Biochemist: The target is coenzyme PQQ synthesis protein D (PqqD) from Eubacteriales: MDMKESVKLKKQLNVTDLSGEKVMIDFESGKYFMIKGAGNDIWDLIQEEITVEDIINRLLGEYDVSREECTASVQEFLGKLKELDFI

The starting nanobody is: EVQLVESGGGVVQPGGSLRLSCAASGFTLSRKVMYWYRQAAGIERELIARIKGFDRTYYVDSVKGRFTISRDNSENTMYLQMNSLRAEDTGLYYCAKTKGLVGIDPDDLIWGQGTLVTVSS

Predicted complex (target, then binder):
Amino acid sequence: MDMKESVKLKKQLNVTDLSGEKVMIDFESGKYFMIKGAGNDIWDLIQEEITVEDIINRLLGEYDVSREECTASVQEFLGKLKELDFI
Amino acid sequence: EVQLVESGGGVVQPGGSLRLSCAASGFTLSRKVMYWYRQAAGIERELIARIKGFDRTYYVDSVKGRFTISRDNSENTMYLQMNSLRAEDTGLYYCAKTKGLVGIDPDDLIWGQGTLVTVSS
């Protein structure tokens, strides 16, 4: 995804918080997903419109990771959400 | 190479205590998300505790109030203090981290070899 592209959750989803981690259901596959690591922070940020670049910058302030690793992880996670039609 | 090495397991009576260690190498564990899992015989590994940035902690209900996760950034080591141990706490205890910053399922985790905890009367 383009660094300046904005993302926001398209719809309300059945998301449960178990021990501080989000659990969501992909109804098409019938699978449950448990979001791990900083994915929970990304999920919280995309409740409102935000650019990919701003997501990365906020995570760099919280986590001790390189910009390259953070960018790759954010884009991979958002790519999965786009495949699921959540964004 | 990223490695996690658990230690501190052993045999203890019900009501006893143990402190597990997870020594990290190949990365610094400061402000990263780290997990403790356990596995009883014949059961899949289960999450029991998590520590994240600025040492915010989470516990599953079955260990809450009895177990404490912590870390010492100067020693690059995470700990699990286990108090009031019960027979059902018996199992192989693993520390883990995500391969990258985020993960969606357990296949995205890097694991240690585990340390055995046996709680027996």
């Amino acid at each position: 995804m383009d660094m300046k592209e904005s993302v926001k959750l398209k719809k309300q989803l059945n998301v449960t918080d178990l021990s501080g981690e989000k659990v969501m259901i992909d109804f098409e596959s019938g699978k449950y997903f448990m979001i791990k690591g900083a994915g929970n922070d990304i999920w919280d940020l995309i409740q409102e419109e935000i650019t990919v670049e701003d997501i990365i910058n906020r995570l760099l302030g919280e986590y001790d990771v390189s910009r390259e690793e953070c960018t790759a992880s954010v884009q991979e996670f958002l790519g999965k959400l786009k495949e699921l039609d959540f964004i | 190479e990223v490695q996690l090495v658990e230690s501190g397991g052993g045999v203890v009576q019900p009501g006893g205590s143990l402190r597990l260690s997870c020594a990290a190498s190949g990365f610094t564990l400061s402000r990263k998300v780290m997990y403790w899992y356990r596995q009883a015989a014949g059961i899949e590994r289960e999450l029991i505790a998590r520590i994240k940035g600025f040492d915010r902690t989470y516990y599953v209900d079955s260990v809450k109030g009895r177990f404490t996760i912590s870390r010492d950034n100067s020693e690059n080591t995470m700990y699990l203090q286990m108090n009031s141990l019960r027979a059902e706490d018996t199992g192989l205890y693993y520390c883990a981290k995500t391969k990258g910053l985020v993960g969606i399922d357990p296949d995205d985790l890097i694991w240690g070899q585990g340390t055995l905890v046996t709680v027996s009367s």

Structural biologist: All structures and effects on binding here are computed estimates, untested by experiment.

Biochemist: Numbering sequentially along each chain, what does L109R in the binder's CDR3 do?

Structural biologist: It ranks lower than the start, which remains the working design. The edit replaces a hydrophobic side chain with a long, positively charged one. Neither version is placed reliably on the target, so there are no contacts to explain the drop.

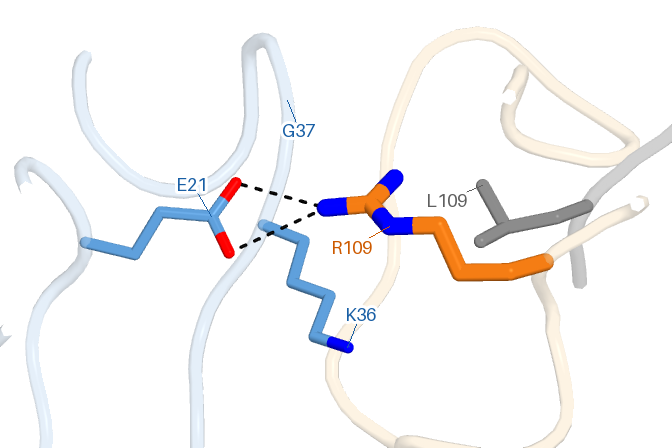
Binder edit L109R near target E21, K36 and G37, with the old side chain gray, the new one orange and target residues blue. In every panel, a dashed line is a polar contact in that particular model; the text counts only contacts that most of the models share.

Biochemist: How about Y35D, in CDR1?

Structural biologist: That edit is predicted to be deleterious and is dropped. A large aromatic ring gives way to a short acid, but the binding orientation is too uncertain to say what either touches.

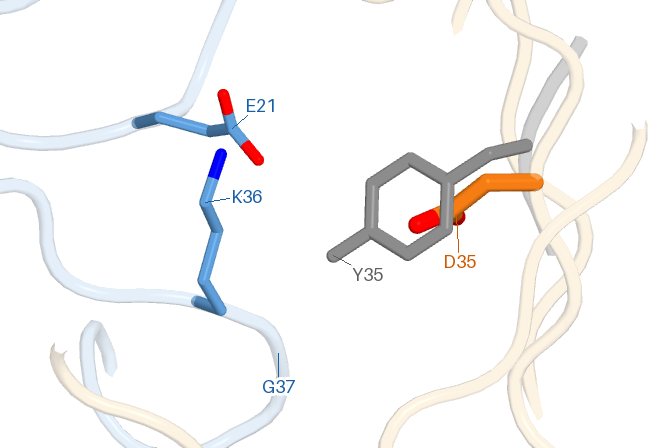
Binder edit Y35D with target E21, K36 and G37.

Biochemist: And V33I, in the same loop?

Structural biologist: The mutant ranks about level with the working design, so valine stays. Isoleucine is one carbon larger and similarly branched and hydrophobic. The model still offers no dependable arrangement of the complex.

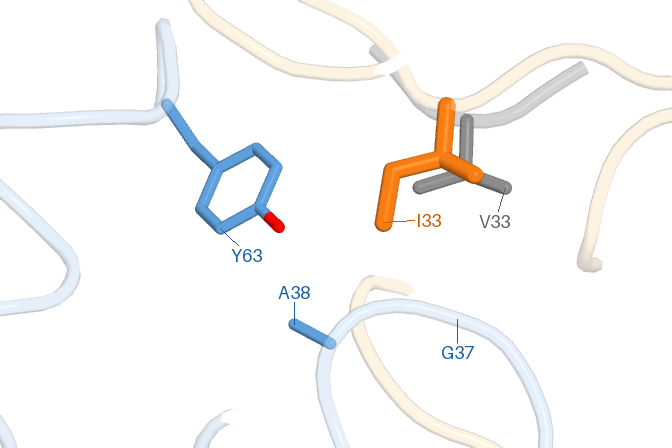
Binder edit V33I with target G37, A38 and Y63.

Biochemist: What happens with Y35N?

Structural biologist: It is less likely to bind, by the model, and tyrosine stays. Again there is no trustworthy interface to inspect. Since neutral asparagine and charged aspartate both do worse, I infer that losing the tyrosine matters, beyond any effect of charge.

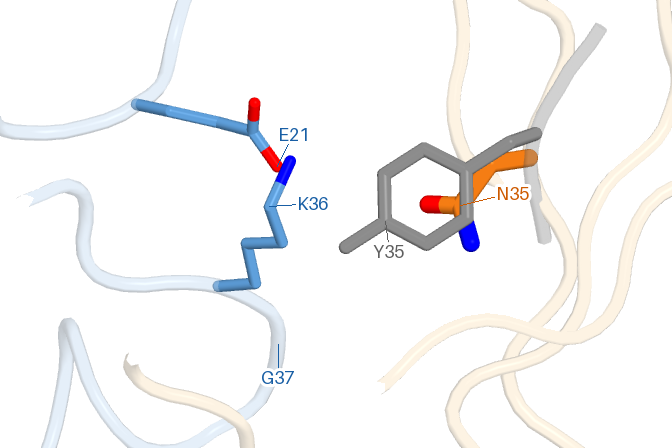
Binder edit Y35N with target E21, K36 and G37.

Biochemist: What about Y59Q in CDR2 together with D105G in CDR3?

Structural biologist: This mutant ranks higher and becomes the working design. The nanobody now has a well-defined position on the target. Its G105 forms a backbone-to-backbone hydrogen bond with M34 in a target strand, while its Q59 makes no consistent contact. Removing the acid and gaining glycine's flexibility may let CDR3 lie against that strand, but the edits come together, so neither can take the credit alone.

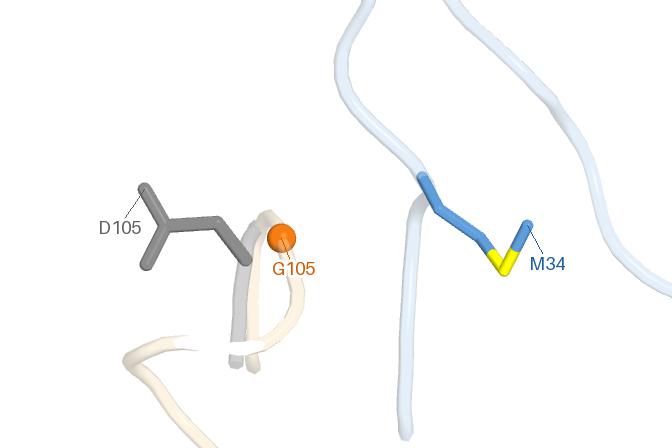
Binder edit D105G with target M34.

Biochemist: How does G103Y, also in CDR3, fare?

Structural biologist: The mutant is expected to be a weaker binder, so glycine is kept. Tyrosine preserves glycine's backbone hydrogen bond with target K36 and also rests against that residue, and some packing appears elsewhere. However, binder Y35 stops packing against target K36, and binder R31 loses its hydrogen bonds to the backbone of target G61 and E62. Accommodating the ring may shift the nanobody at CDR1's expense.

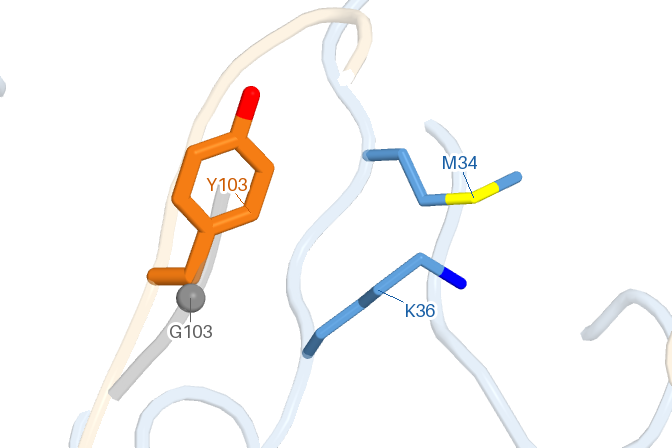
Binder edit G103Y with target M34 and K36.

Biochemist: And V33T in CDR1 combined with G53A in CDR2?

Structural biologist: The pair ranks lower and is set aside. In the working design, binder V33 lies against target G37 and Y63, and binder G53 just grazes target E62 and Y63. The mutant has no reliable placement. A hydroxyl in a packed spot could be responsible, as could a methyl where room is short, but these effects cannot be separated.

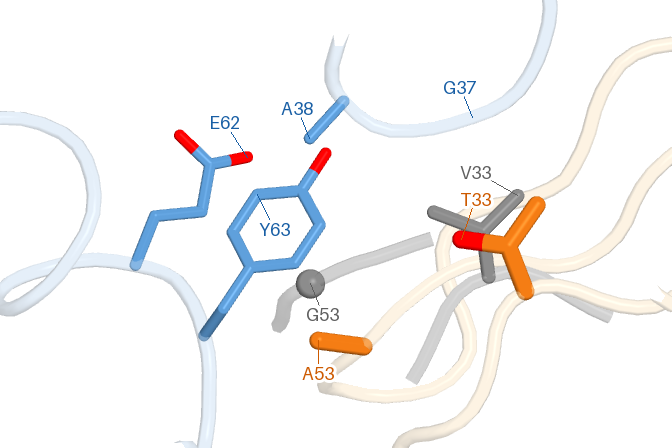
Binder edits V33T and G53A with target G37, A38, E62 and Y63.

Biochemist: What does I104W do in CDR3?

Structural biologist: It is predicted to be beneficial and joins the working design. Isoleucine contacts target F33, F77 and K80. Tryptophan keeps the helix residues F77 and K80, and meets target M24 and I35 in place of F33. Its broad ring plausibly covers this largely hydrophobic patch better. Elsewhere, binder R31 gains a backbone hydrogen bond with target D64, and binder R56 a salt bridge with target D41.

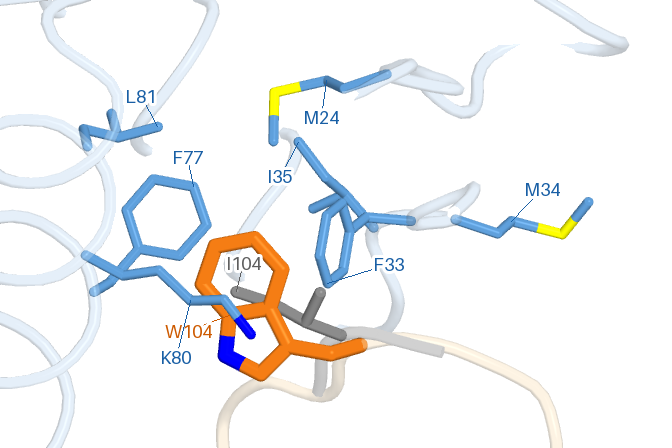
Binder edit I104W with target M24, F33, M34, I35, F77, K80 and L81.

Biochemist: And the same residue next door, G103W?

Structural biologist: That mutant ranks far lower, and glycine stays. The working design pairs the backbone of G103 with that of target K36, whereas the mutant cannot be positioned with any certainty. A bulky side chain probably hinders such a close approach between main chains.

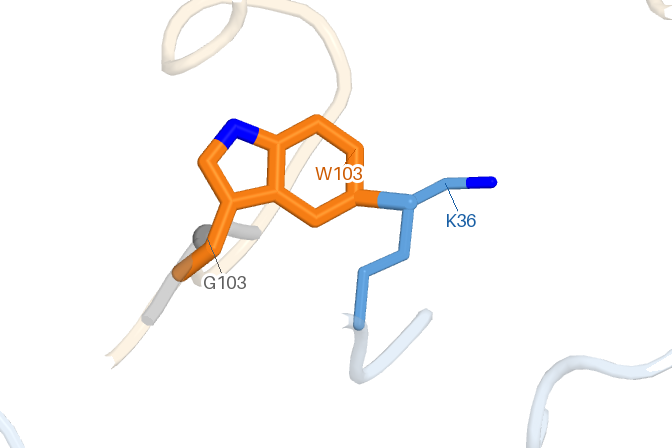
Binder edit G103W with target K36.

Biochemist: What about T98Q, near the base of CDR3?

Structural biologist: It is predicted to be strongly deleterious and is not kept. Threonine sits against target K36, while glutamine contacts target G37 instead, and binder R31 loses its backbone bond with target D64. A short, branched side chain may fit beside the lysine better than a long, flexible one, though these modest changes only partly explain so large a drop.

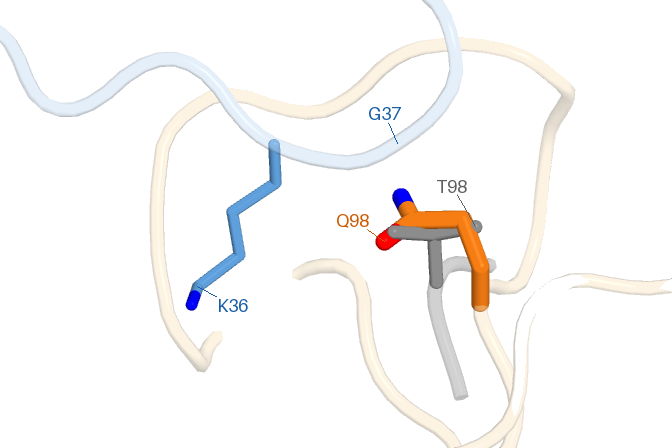
Binder edit T98Q with target K36 and G37.

Biochemist: How does F54Y in CDR2 do alongside G103N in CDR3?

Structural biologist: By the model, this mutant is much less likely to bind, so neither edit is carried forward. The ring at binder position 54 still lies against target E62, and binder N103 retains the backbone bond with target K36. Binder R31 trades its backbone bond with target D64 for a hydrogen bond to the backbone of target Y63. The contacts do not account for the size of the loss.

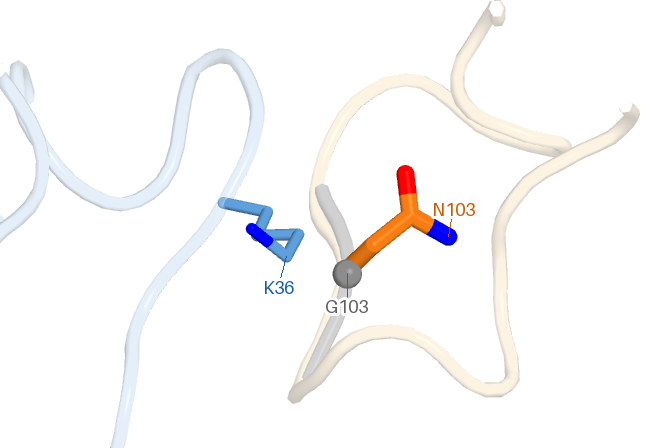
Binder edit G103N with target K36.

Biochemist: What is the result for G53Y, in CDR2?

Structural biologist: It ranks lower, leaving the working design unchanged. Where glycine only brushes the target, tyrosine hydrogen-bonds to target D41 and presses against D41, E62 and Y63. Yet binder F54 loses its packing with target E62, binder R56 its salt bridge with target D41, and binder R31 its backbone bond with target D64. The new ring seems to gain its contacts by displacing others.

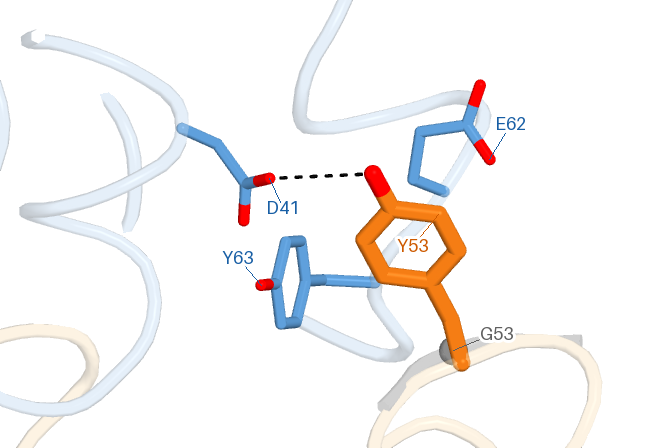
Binder edit G53Y with target D41, E62 and Y63.

Biochemist: And G105K, in CDR3?

Structural biologist: A weaker binder is expected, so G105 stays. The backbone bond with target M34 survives, and binder W104 and P106 even add contacts with that methionine, but the salt bridge from binder K32 to target D64 disappears. Lysine gains no charged partner of its own, so this position appears to contribute mainly through its backbone.

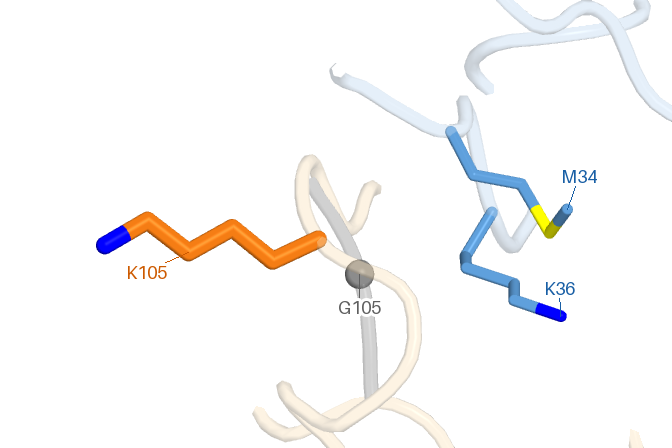
Binder edit G105K with target M34 and K36.

Biochemist: What about F54V paired with G103Y?

Structural biologist: The mutant ranks far lower, and both edits are dropped. Binder V54 still touches target E62 and adds a hydrogen bond from its backbone. Binder Y103 leans on target K36 but lacks glycine's backbone bond. Binder Y37 and T98 also lose hold of that lysine, and binder Y35 loses its bond to target G37. Disruption around K36 is a plausible cause and fits the earlier G103Y result, although F54V may contribute.

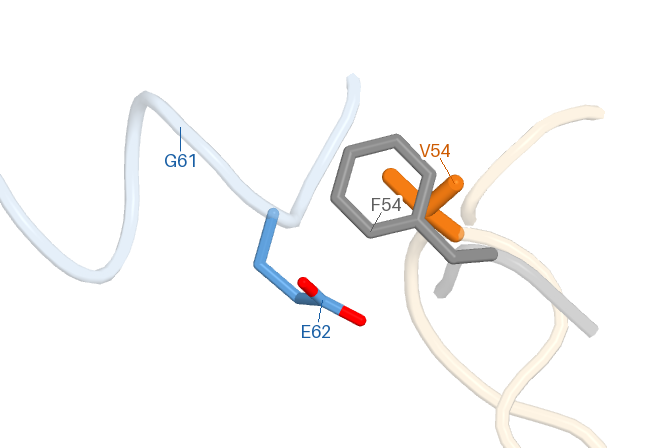
Binder edit F54V with target G61 and E62.

Biochemist: How does Y58N, in CDR2, turn out?

Structural biologist: This mutant is more likely to bind, by the model, and becomes the working design. Tyrosine only skims S19 in a target loop, whereas asparagine settles against it. Binder L47 and R50 gain packing with target E21 and G20, respectively, suggesting that the smaller residue lets this face come closer. Binder R31 adds a bond to the backbone of target Y63. The gain comes even though binder R56 loses its salt bridges with target D41 and E62.

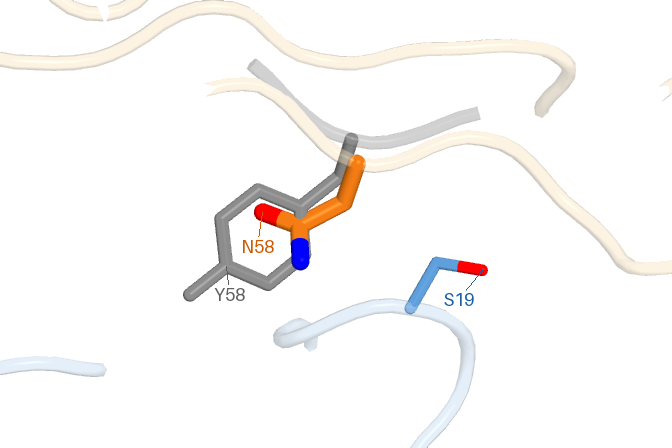
Binder edit Y58N with target S19.

Biochemist: What does K52H do in that loop?

Structural biologist: It is predicted to be neutral, and lysine is retained. Its salt bridges with target D41 and E62 give way to histidine's hydrogen bonds with target D41 and Y63. Binder R56 regains a bridge to D41, and binder Y37 bonds to target E21 as binder Y35 loses contact with target E21 and K36. The gains and losses may roughly cancel.

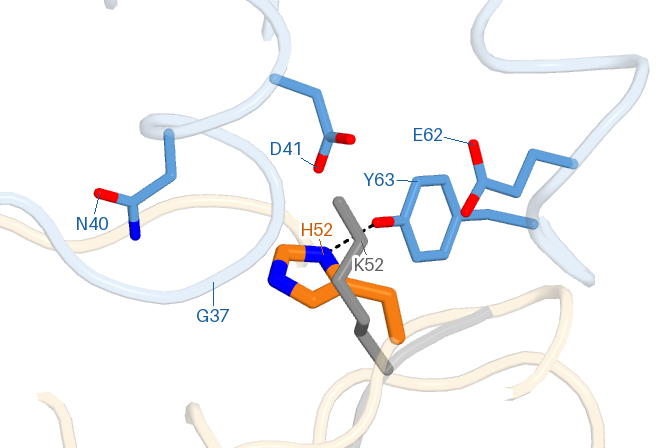
Binder edit K52H with target G37, N40, D41, E62 and Y63.

Biochemist: And Y35K in CDR1 with F54I in CDR2?

Structural biologist: The mutant is expected to be a much weaker binder and is set aside. Binder Y35 packs against target E21 and K36 and hydrogen-bonds to E21 and the backbone of target G37. Lysine forms a salt bridge with E21 but puts a positive charge beside K36. Binder I54 keeps contact with target E62 and binder R56 gains salt bridges, while binder V33, Y37 and L47 lose contacts. Repulsion and loss of the ring are plausible causes, though the paired edits prevent a firm assignment.

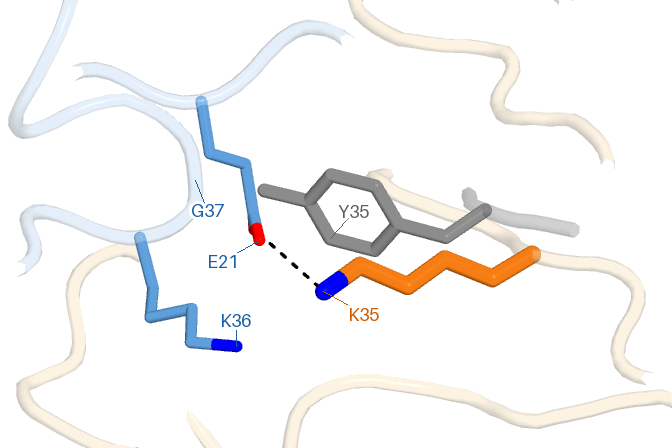
Binder edit Y35K with target E21, K36 and G37.

Biochemist: What happens with W104L, in CDR3?

Structural biologist: It ranks lower, so tryptophan stays. Leucine still meets target I35 and K80 but no longer reaches F77. Binder V102 also loses contact with target S73, and binder R31 with the backbone of target L60 and Y63. With both leucine and isoleucine ranking below tryptophan, this patch seems to favor a large ring over a smaller aliphatic side chain.

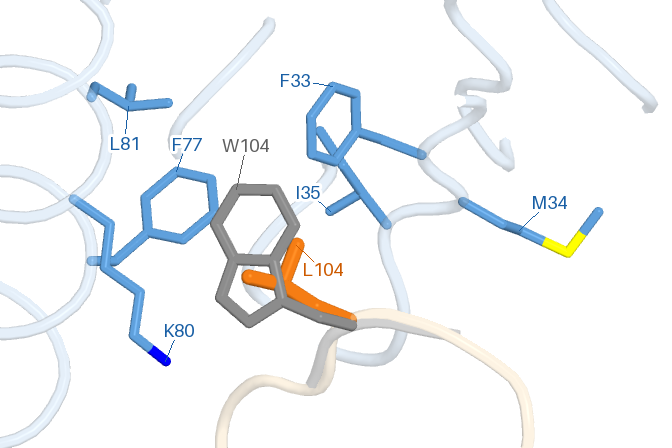
Binder edit W104L with target F33, M34, I35, F77, K80 and L81.

Biochemist: Which design ranks highest overall?

Structural biologist: The one carrying Y58N, Y59Q, I104W and D105G, which ranks far above the start and has a confidently predicted interface: EVQLVESGGGVVQPGGSLRLSCAASGFTLSRKVMYWYRQAAGIERELIARIKGFDRTNQVDSVKGRFTISRDNSENTMYLQMNSLRAEDTGLYYCAKTKGLVGWGPDDLIWGQGTLVTVSS

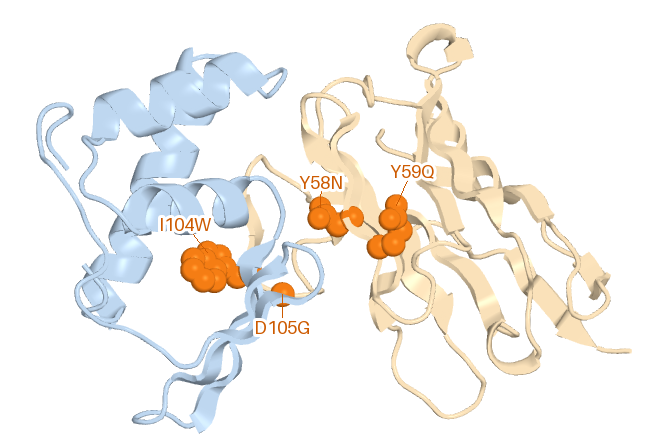
The final complex, with the target pale blue, the binder pale orange and side chains that differ from the start as orange spheres.

Biochemist: So what does this target want from a binder?

Structural biologist: The predictions favor a CDR3 that pairs its backbone with the target's, joining binder L101, G103 and G105 to target A38, K36 and M34, respectively. Glycine is preferred at 103 and 105, with a large aromatic between them to cover target I35, F77 and K80. The hydrophobic side chain of binder L101 also packs among target Y63, V65 and C70, though no mutant tests it.

Around target E21 and K36, they favor tyrosine at binder position 35 and compact threonine at 98, with binder R50 bridging to the glutamate. Asparagine suits position 58, beside target S19, better than tyrosine does. The target's acidic D41, E62 and D64 meet binder K52 and K32, although histidine serves about as well at 52, and binder R31 bonds to the target backbone from L60 to D64.

The things to avoid, by these predictions, are added bulk at binder positions 53, 103 and 105, short polar replacements for Y35, and probably positive charge at 35 or 109, both beside target K36. An extra salt bridge or packing contact is no assurance of a higher rank when existing contacts are lost along the way.